Nanobody edits against a Selenomonadaceae toxin

The target was the toxin component of a Selenomonadaceae toxin-antitoxin system, possibly a single domain of it: MYQCFPSYDLRKIQQTGYFITRTALMSAAELGFDADGIHEVIASMEQSHFYKSMTSKYNHKVWQDVYHVPFGEYLLYIKFTANDIVSDFWLLSFKEK

The starting binder was a 118-residue nanobody: EVQLVESGGGLVQPGGSLRLSCAASGYTFDDNLMGWYRQAPGKGREFVAAILNSVSIKYADSVKGRFTISRDNSKNTVYLQMNSLRAEDTAVYYCAANLDPLSPFAYWGQGTQVTVSS

Backbone model:
């Protein structure tokens, strides 16, 4: 399932924080970003960077928000989800588009 | 089968310290969120702390600076070091795990009692 508007509030993600997955950490490191660099990119994000929201193949109730984020010479593919059980937000992807 | 077993609870005086452990089994200890919740008598369950990895850690405001969450992947164990304990920290502490951020399912331990009293 797809939608053209975010499932999650970007301002809240930026204010309350998020968990960075191993996949996102490793992909970011390949581009030269450590955890501080990741946080700097996420802090720079704007609503206009939003691309699409989509559900998981295995769970149609869990939405994933995709952003295309210009940063320096990069155009980054950044994906968030939320899980209300133990945390609010997860950074699932941080890679070059 | 996934199992979470808490230990380390007990009775402690105000200002004291305790270290809780949560031993996990039945899955690969990788990229899974683990955390601690607590429930005082007559209250709802409250988030305390969670850890995904060394750079992804979150604390409730009420415990920041006093509690430290950590994990030892070689032992499949997550820890909660609780310092400067107060009466308000009295609760049953539950370990929780979410193995896949795209799944609504979470696993819970049986809980361990922490009592802070003079």
């Amino acid at each position: 399932m797809y939608q053209c508007f975010p499932s999650y509030d970007l301002r809240k993600i930026q204010q309350t924080g998020y968990f960075i997955t191993r996949t996102a950490l490793m992909s970011a490191a390949e581009l030269g970003f450590d955890a501080d660099g990741i946080h700097e990119v996420i802090a720079s994000m704007e609503q206009s960077h939003f691309y699409k929201s989509m559900t998981s193949k295995y769970n149609h109730k869990v939405w994933q928000d995709v952003y295309h984020v210009p940063f320096g010479e990069y155009l980054l593919y950044i994906k968030f989800t939320a899980n209300d059980i133990v945390s609010d937000f997860w950074l699932l992807s941080f890679k070059e588009k | 089968e996934v199992q979470l077993v808490e230990s380390g609870g007990g009775l402690v005086q105000p200002g004291g310290s305790l270290r809780l452990s949560c031993a996990a089994s039945g899955y690969t200890f990788d990229d899974n969120l683990m955390g601690w919740y607590r429930q005082a008598p007559g209250k709802g369950r409250e988030f305390v702390a969670a850890i995904l990895n060394s750079v992804s850690i979150k604390y409730a405001d009420s415990v920041k600076g006093r509690f430290t969450i950590s994990r030892d992947n070689s032992k499949n164990t997550v820890y909660l070091q609780m310092n400067s304990l107060r009466a308000e920290d009295t609760a049953v502490y539950y370990c929780a795990a979410n193995l896949d951020p795209l799944s609504p399912f979470a696993y819970w331990g049986q809980g361990t009692q922490v009592t802070v009293s003079s």

The site took in the target's helix residues R22, L25 and A35, strand residues including Q64, T81, N83, D88, W90 and L92, and loops carrying F19 to T21, S56 to V62, I85 and V86. Residues were numbered sequentially along each chain, without an antibody numbering scheme. Nothing was measured experimentally, and all structures and binding effects were computational predictions. Each mutant was built on the best design so far, the template, and compared with it.

The first mutant was N32S/N98L. Binder N32, in CDR1, had no steady target contact, while N98, in CDR3, hydrogen-bonded to target N83. Predicted binding strength grew, and the mutant became the template. S32 also lacked steady contact, but L98 packed against target N83, V86 and W90. Binder P101 and L102 gained backbone hydrogen bonds to target N83 and N59, respectively, and binder D31 traded its contacts with target T21 and R22 for a salt bridge to R22. Covering nonpolar surface with leucine was a plausible cause, though the two edits were not separated.

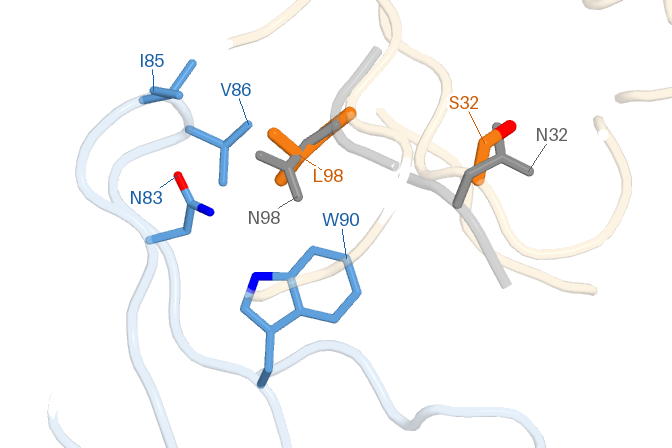
N32S/N98L is shown near target N83, I85, V86 and W90, with old side chains in gray, new ones in orange and target residues in blue. These views use one predicted model apiece and draw its polar contacts as dashes; the text follows the consensus of the predictions, so the two can differ.

In S56L/P101A, binder S56 of CDR2 had rested on target F19 and hydrogen-bonded to the I20 backbone. P101 of CDR3 had lain against target W90 and L92, with its backbone bonded to N83. This mutant looked like a far worse binder than the template in the prediction. No reliable pose emerged. Leucine removed a hydroxyl and alanine removed a loop-stiffening ring, and either could have mattered.

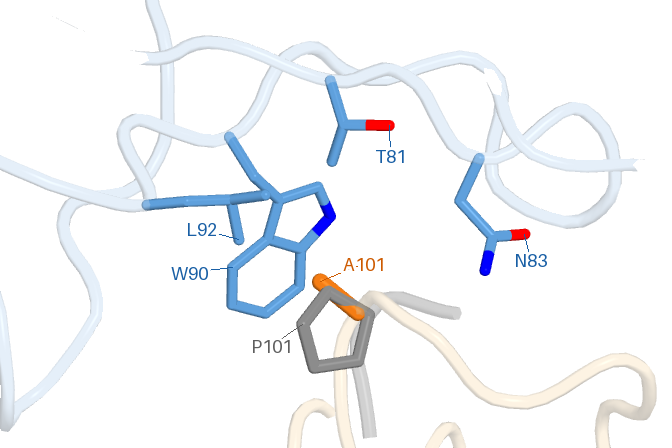
P101A is shown with target T81, N83, W90 and L92.

S56R/P101I put larger side chains at the same two binder positions, facing target F19 and I20 and target W90 and L92. Its predicted interface was much poorer than the template's. Again the complex could not be modelled with confidence. The shared loss of the small serine raised suspicion about position 56, but proline had also been removed both times.

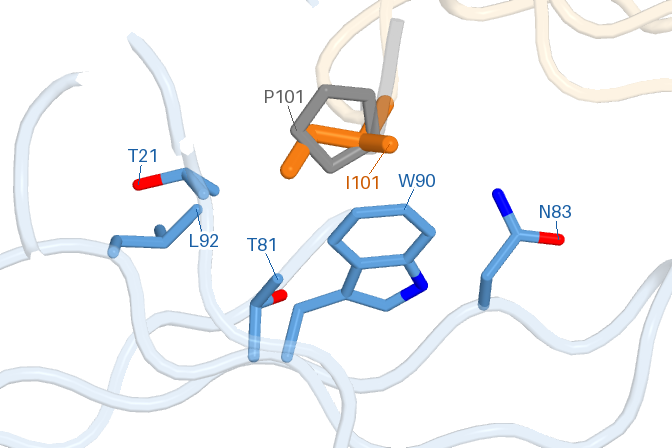
P101I is shown with target T21, T81, N83, W90 and L92.

L98T shortened the binder leucine that touched target N83, V86 and W90. With this edit, the binder was predicted to rank far below the template. T98 touched only target I85, and the backbone bonds from binder P101 and S103 to target N83 disappeared, although a few contacts formed elsewhere with target I85 and T81. Threonine was probably too short and polar to cover V86 and W90.

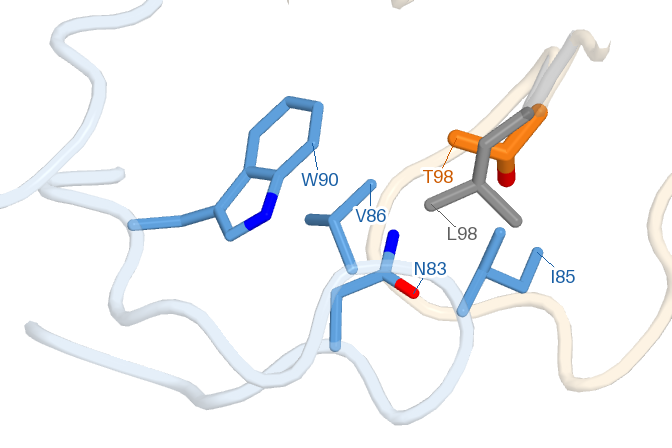
L98T is shown with target N83, I85, V86 and W90.

A106M lengthened a CDR3 alanine that only grazed target I85. The modelled interaction gained greatly in strength, and A106M was carried into the template. M106 packed against both target I85 and V86, while binder A50 lost contact with target F19. The long, flexible methionine apparently covered a hydrophobic patch that alanine could hardly reach.

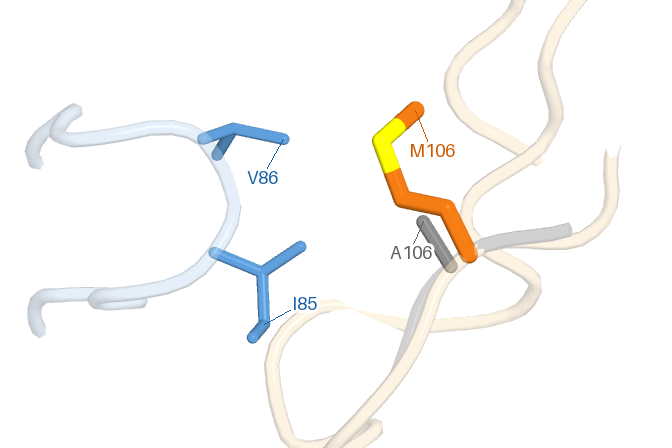
A106M is shown with target I85 and V86.

L98G removed the binder side chain that, in this template, sat on target V86 and W90. Predicted binding suffered heavily. G98 made no steady contact, and binder L102 shifted from target V62 to Q64. Glycine likely left a gap over the hydrophobic pair and may have loosened CDR3.

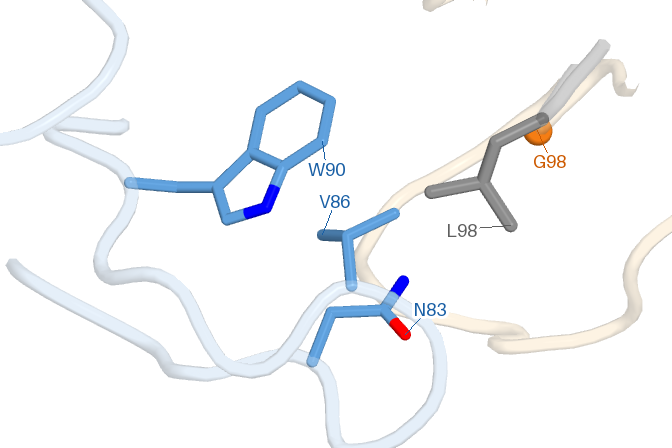
L98G is shown with target N83, V86 and W90.

L98W placed a large aromatic ring at the same binder position, where leucine touched target V86 and W90. The computed strength of binding shrank sharply. W98 lay against target I85 and V86 but missed W90. Binder M106 lost target V86, and binder S103 lost its backbone bond to target N83. Hydrophobicity alone seemed insufficient, as the ring probably fitted poorly and disturbed its neighbours.

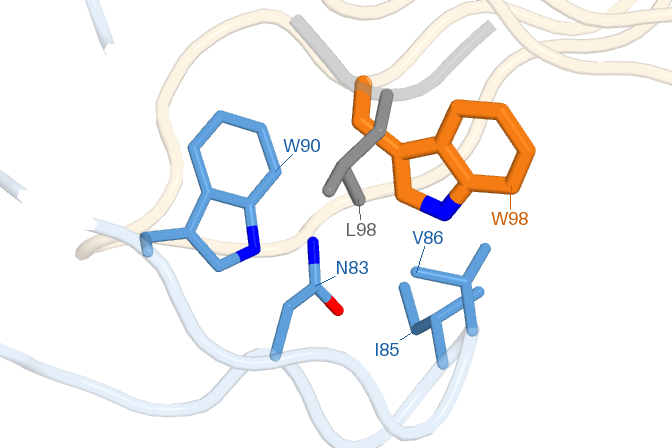
L98W is shown with target N83, I85, V86 and W90.

L102P changed a CDR3 leucine that packed against target S56 and V62 and made a backbone hydrogen bond to N59. The mutant was predicted to be a much weaker binder than the template. It gave no trustworthy pose. Proline has a shorter reach, restricts the backbone and lacks an amide hydrogen, any of which might have upset this part of the loop.

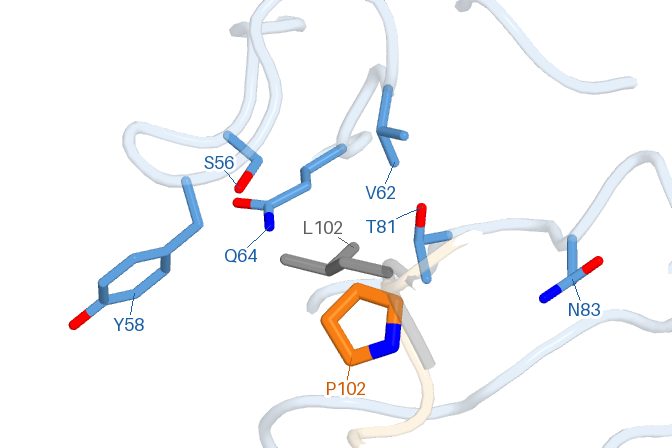
L102P is shown with target S56, Y58, V62, Q64, T81 and N83.

S56T/L102G edited both the binder serine beside target F19 and I20 and the binder leucine on target S56 and V62. The computed interface came out far worse than the template's. T56 kept both of serine's interactions, whereas G102 kept only the backbone bond to target N59. The missing leucine packing was the more visible explanation, but a cost from threonine could not be excluded.

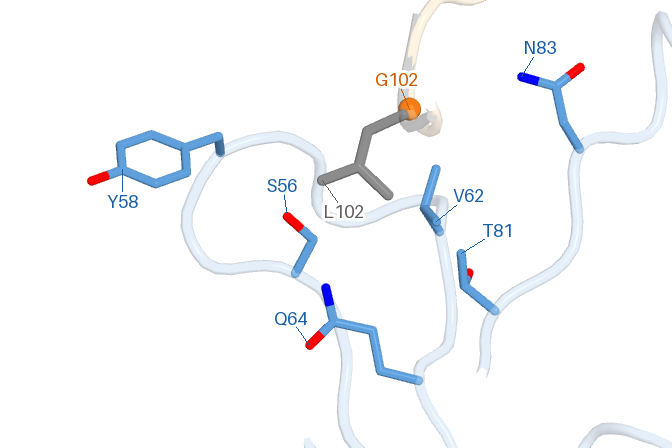
L102G is shown with target S56, Y58, V62, Q64, T81 and N83.

V55W/K58T altered two CDR2 residues. Binder V55 had touched target L25 and A35, and K58 had lain on target F19 while forming a salt bridge to D88. The prediction placed this binder well below the template. W55 touched the same two helix residues, and T58 retained F19 but lost the salt bridge. Losing the charge pair may have hurt, as may the extra bulk at 55, and the mutant could not distinguish them.

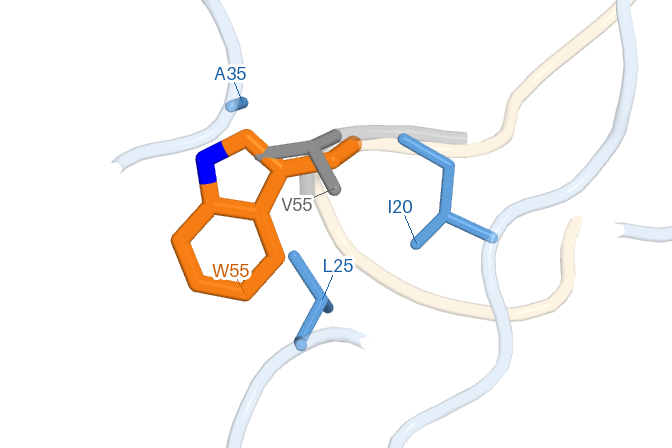
V55W is shown with target I20, L25 and A35.

L52F enlarged a CDR2 leucine that contacted target F19 and W90. The predicted interaction lost much of its strength against the template. No dependable pose was found, so contacts could not explain the result. A rigid phenyl ring may have been unable to fit against the two target aromatics as leucine did.

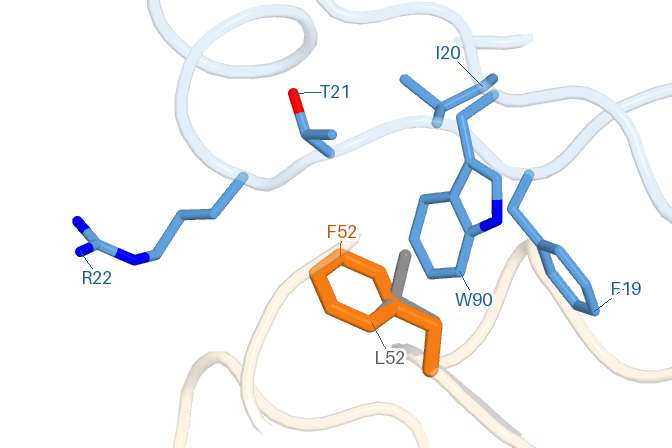
L52F is shown with target F19, I20, T21, R22 and W90.

P101F replaced the binder proline that lay on target W90 and L92 and bonded through its backbone to N83. Predicted binding was essentially unaffected, and the template kept proline. F101 preserved those interactions and added target T81, while binder L98 picked up target I85. The extra contacts brought no clear benefit, but the proline ring itself appeared dispensable when another nonpolar group covered the same surface.

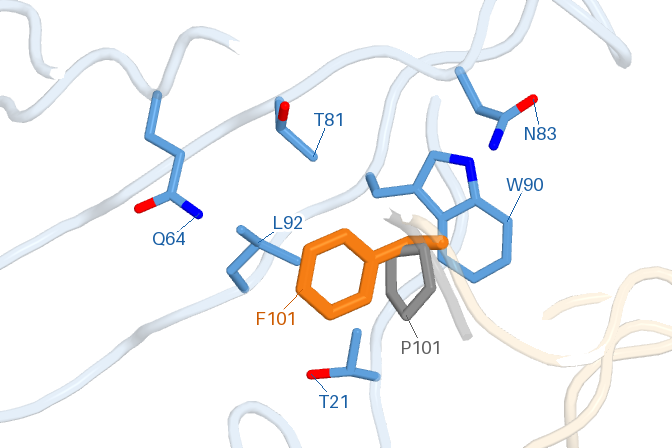
P101F is shown with target T21, Q64, T81, N83, W90 and L92.

S56K/M106A changed the binder serine at target F19 and I20 and reverted the methionine on target I85 and V86. The expected strength of binding fell steeply. The mutant could not be placed reliably on the target. Reversion presumably gave up methionine's benefit, but an earlier template had held a pose with A106 and differed from this mutant only at 56. That implicated lysine, perhaps too long for a position so near the target backbone.

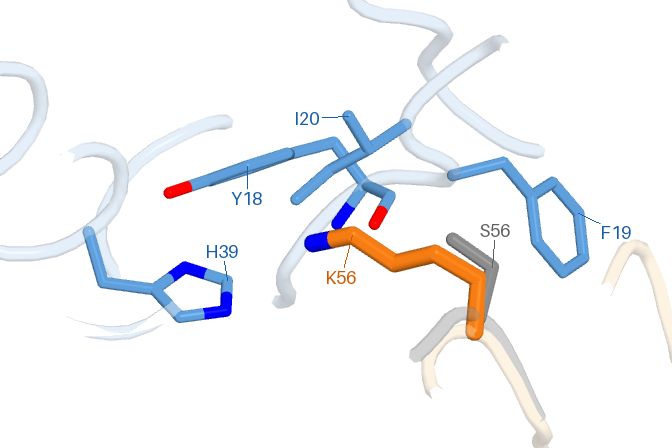
S56K, laid onto the earlier design's pose, is shown with target Y18, F19, I20 and H39.

L98R introduced a positive charge where the binder leucine met target V86 and W90. In the model it looked like a far poorer binder than the template. R98 hydrogen-bonded to target N83 and touched I85 and W90, but not V86. Binder A50 regained target F19, but binder L33 lost target V86, and both P101 and S103 lost their backbone bonds to target N83. Like the other replacements for L98, arginine did not touch V86 and W90 together, suggesting that leucine's fit across that pair mattered.

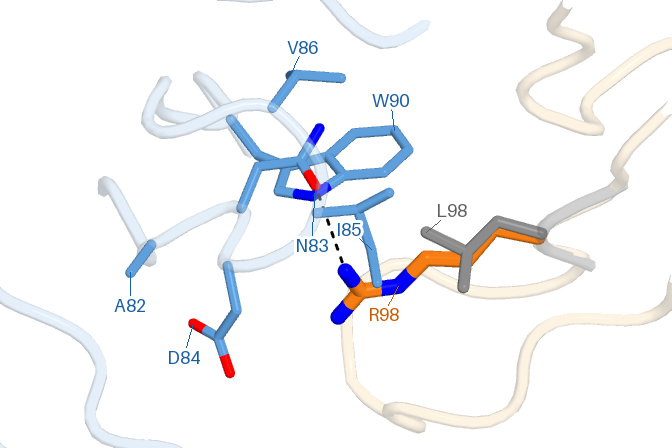
L98R is shown with target A82, N83, D84, I85, V86 and W90.

L102F put an aromatic ring in place of the binder leucine that touched target S56 and V62 and bonded through its backbone to N59. The predicted interface was better than the template's, and the edit was kept. F102 retained those interactions and also reached target Y58, Q64, T81 and L92, while binder V55 gained target I20. The ring seemed to fill a broad recess that leucine had only partly occupied.

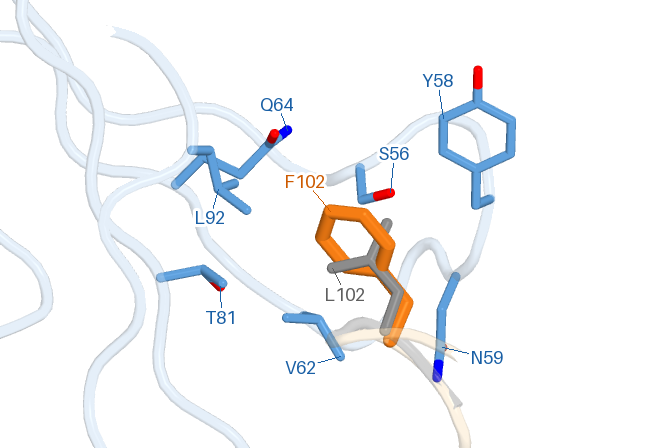
L102F is shown with target S56, Y58, N59, V62, Q64, T81 and L92.

S56P changed only the binder serine that rested on target F19 and bonded to the I20 backbone. The mutant was predicted to rank far beneath the template. Its pose was too uncertain to read contacts from. Proline could donate no hydrogen bond and may have distorted CDR2. Of all the residues tried here, only serine and threonine, both small and carrying a hydroxyl, appeared in designs with an interpretable pose.

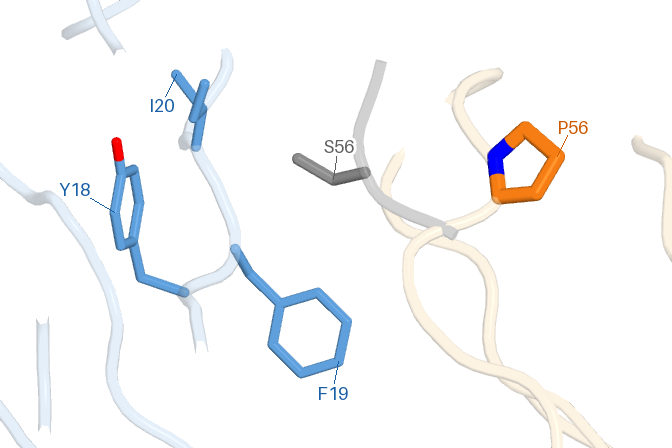
S56P, laid onto the earlier design's pose, is shown with target Y18, F19 and I20.

The best design overall was N32S/N98L/L102F/A106M, which had a confidently modelled interface and was predicted to bind far better than the start: EVQLVESGGGLVQPGGSLRLSCAASGYTFDDSLMGWYRQAPGKGREFVAAILNSVSIKYADSVKGRFTISRDNSKNTVYLQMNSLRAEDTAVYYCAALLDPFSPFMYWGQGTQVTVSS

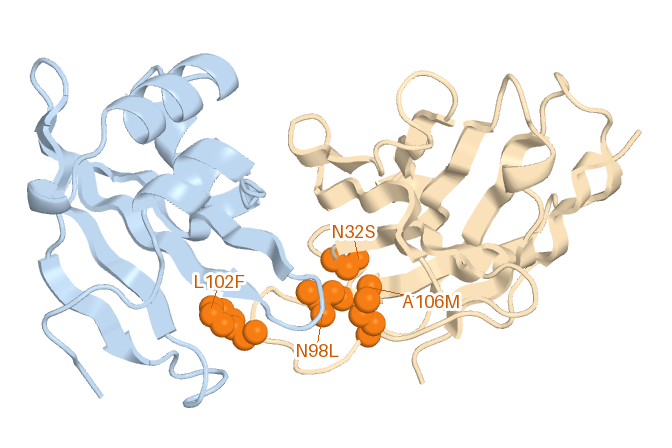
The whole final complex is shown with the target in pale blue, the binder in pale orange and the side chains that differ from the start as orange spheres.

For this target, the predictions favored well-fitted hydrophobic side chains in the binder's CDR3: leucine at 98 across target V86 and W90, methionine at 106 over target I85 and V86, and phenylalanine at 102 among target Y58, V62, T81 and L92. Position 101 accepted proline or phenylalanine against target W90 and L92. Binder L33 and L52 covered target F19 and W90, and binder V55 lay on target I20, L25 and A35.

The favored design also kept polar anchors, though most were not tested singly. Binder N53 and S56 bonded to the target's I20 backbone, binder D31 and K58 paired with target R22 and D88, respectively, and the CDR3 backbone bonded to target N59 and N83. The predictions argued against smaller, bulkier or charged replacements for leucine at 98, phenylalanine at 52, proline at 56 or 102, and alanine at 106. Less certainly, because the edits came in pairs, they also disfavored long side chains at 56, glycine at 102, and tryptophan at 55 combined with loss of the lysine at 58.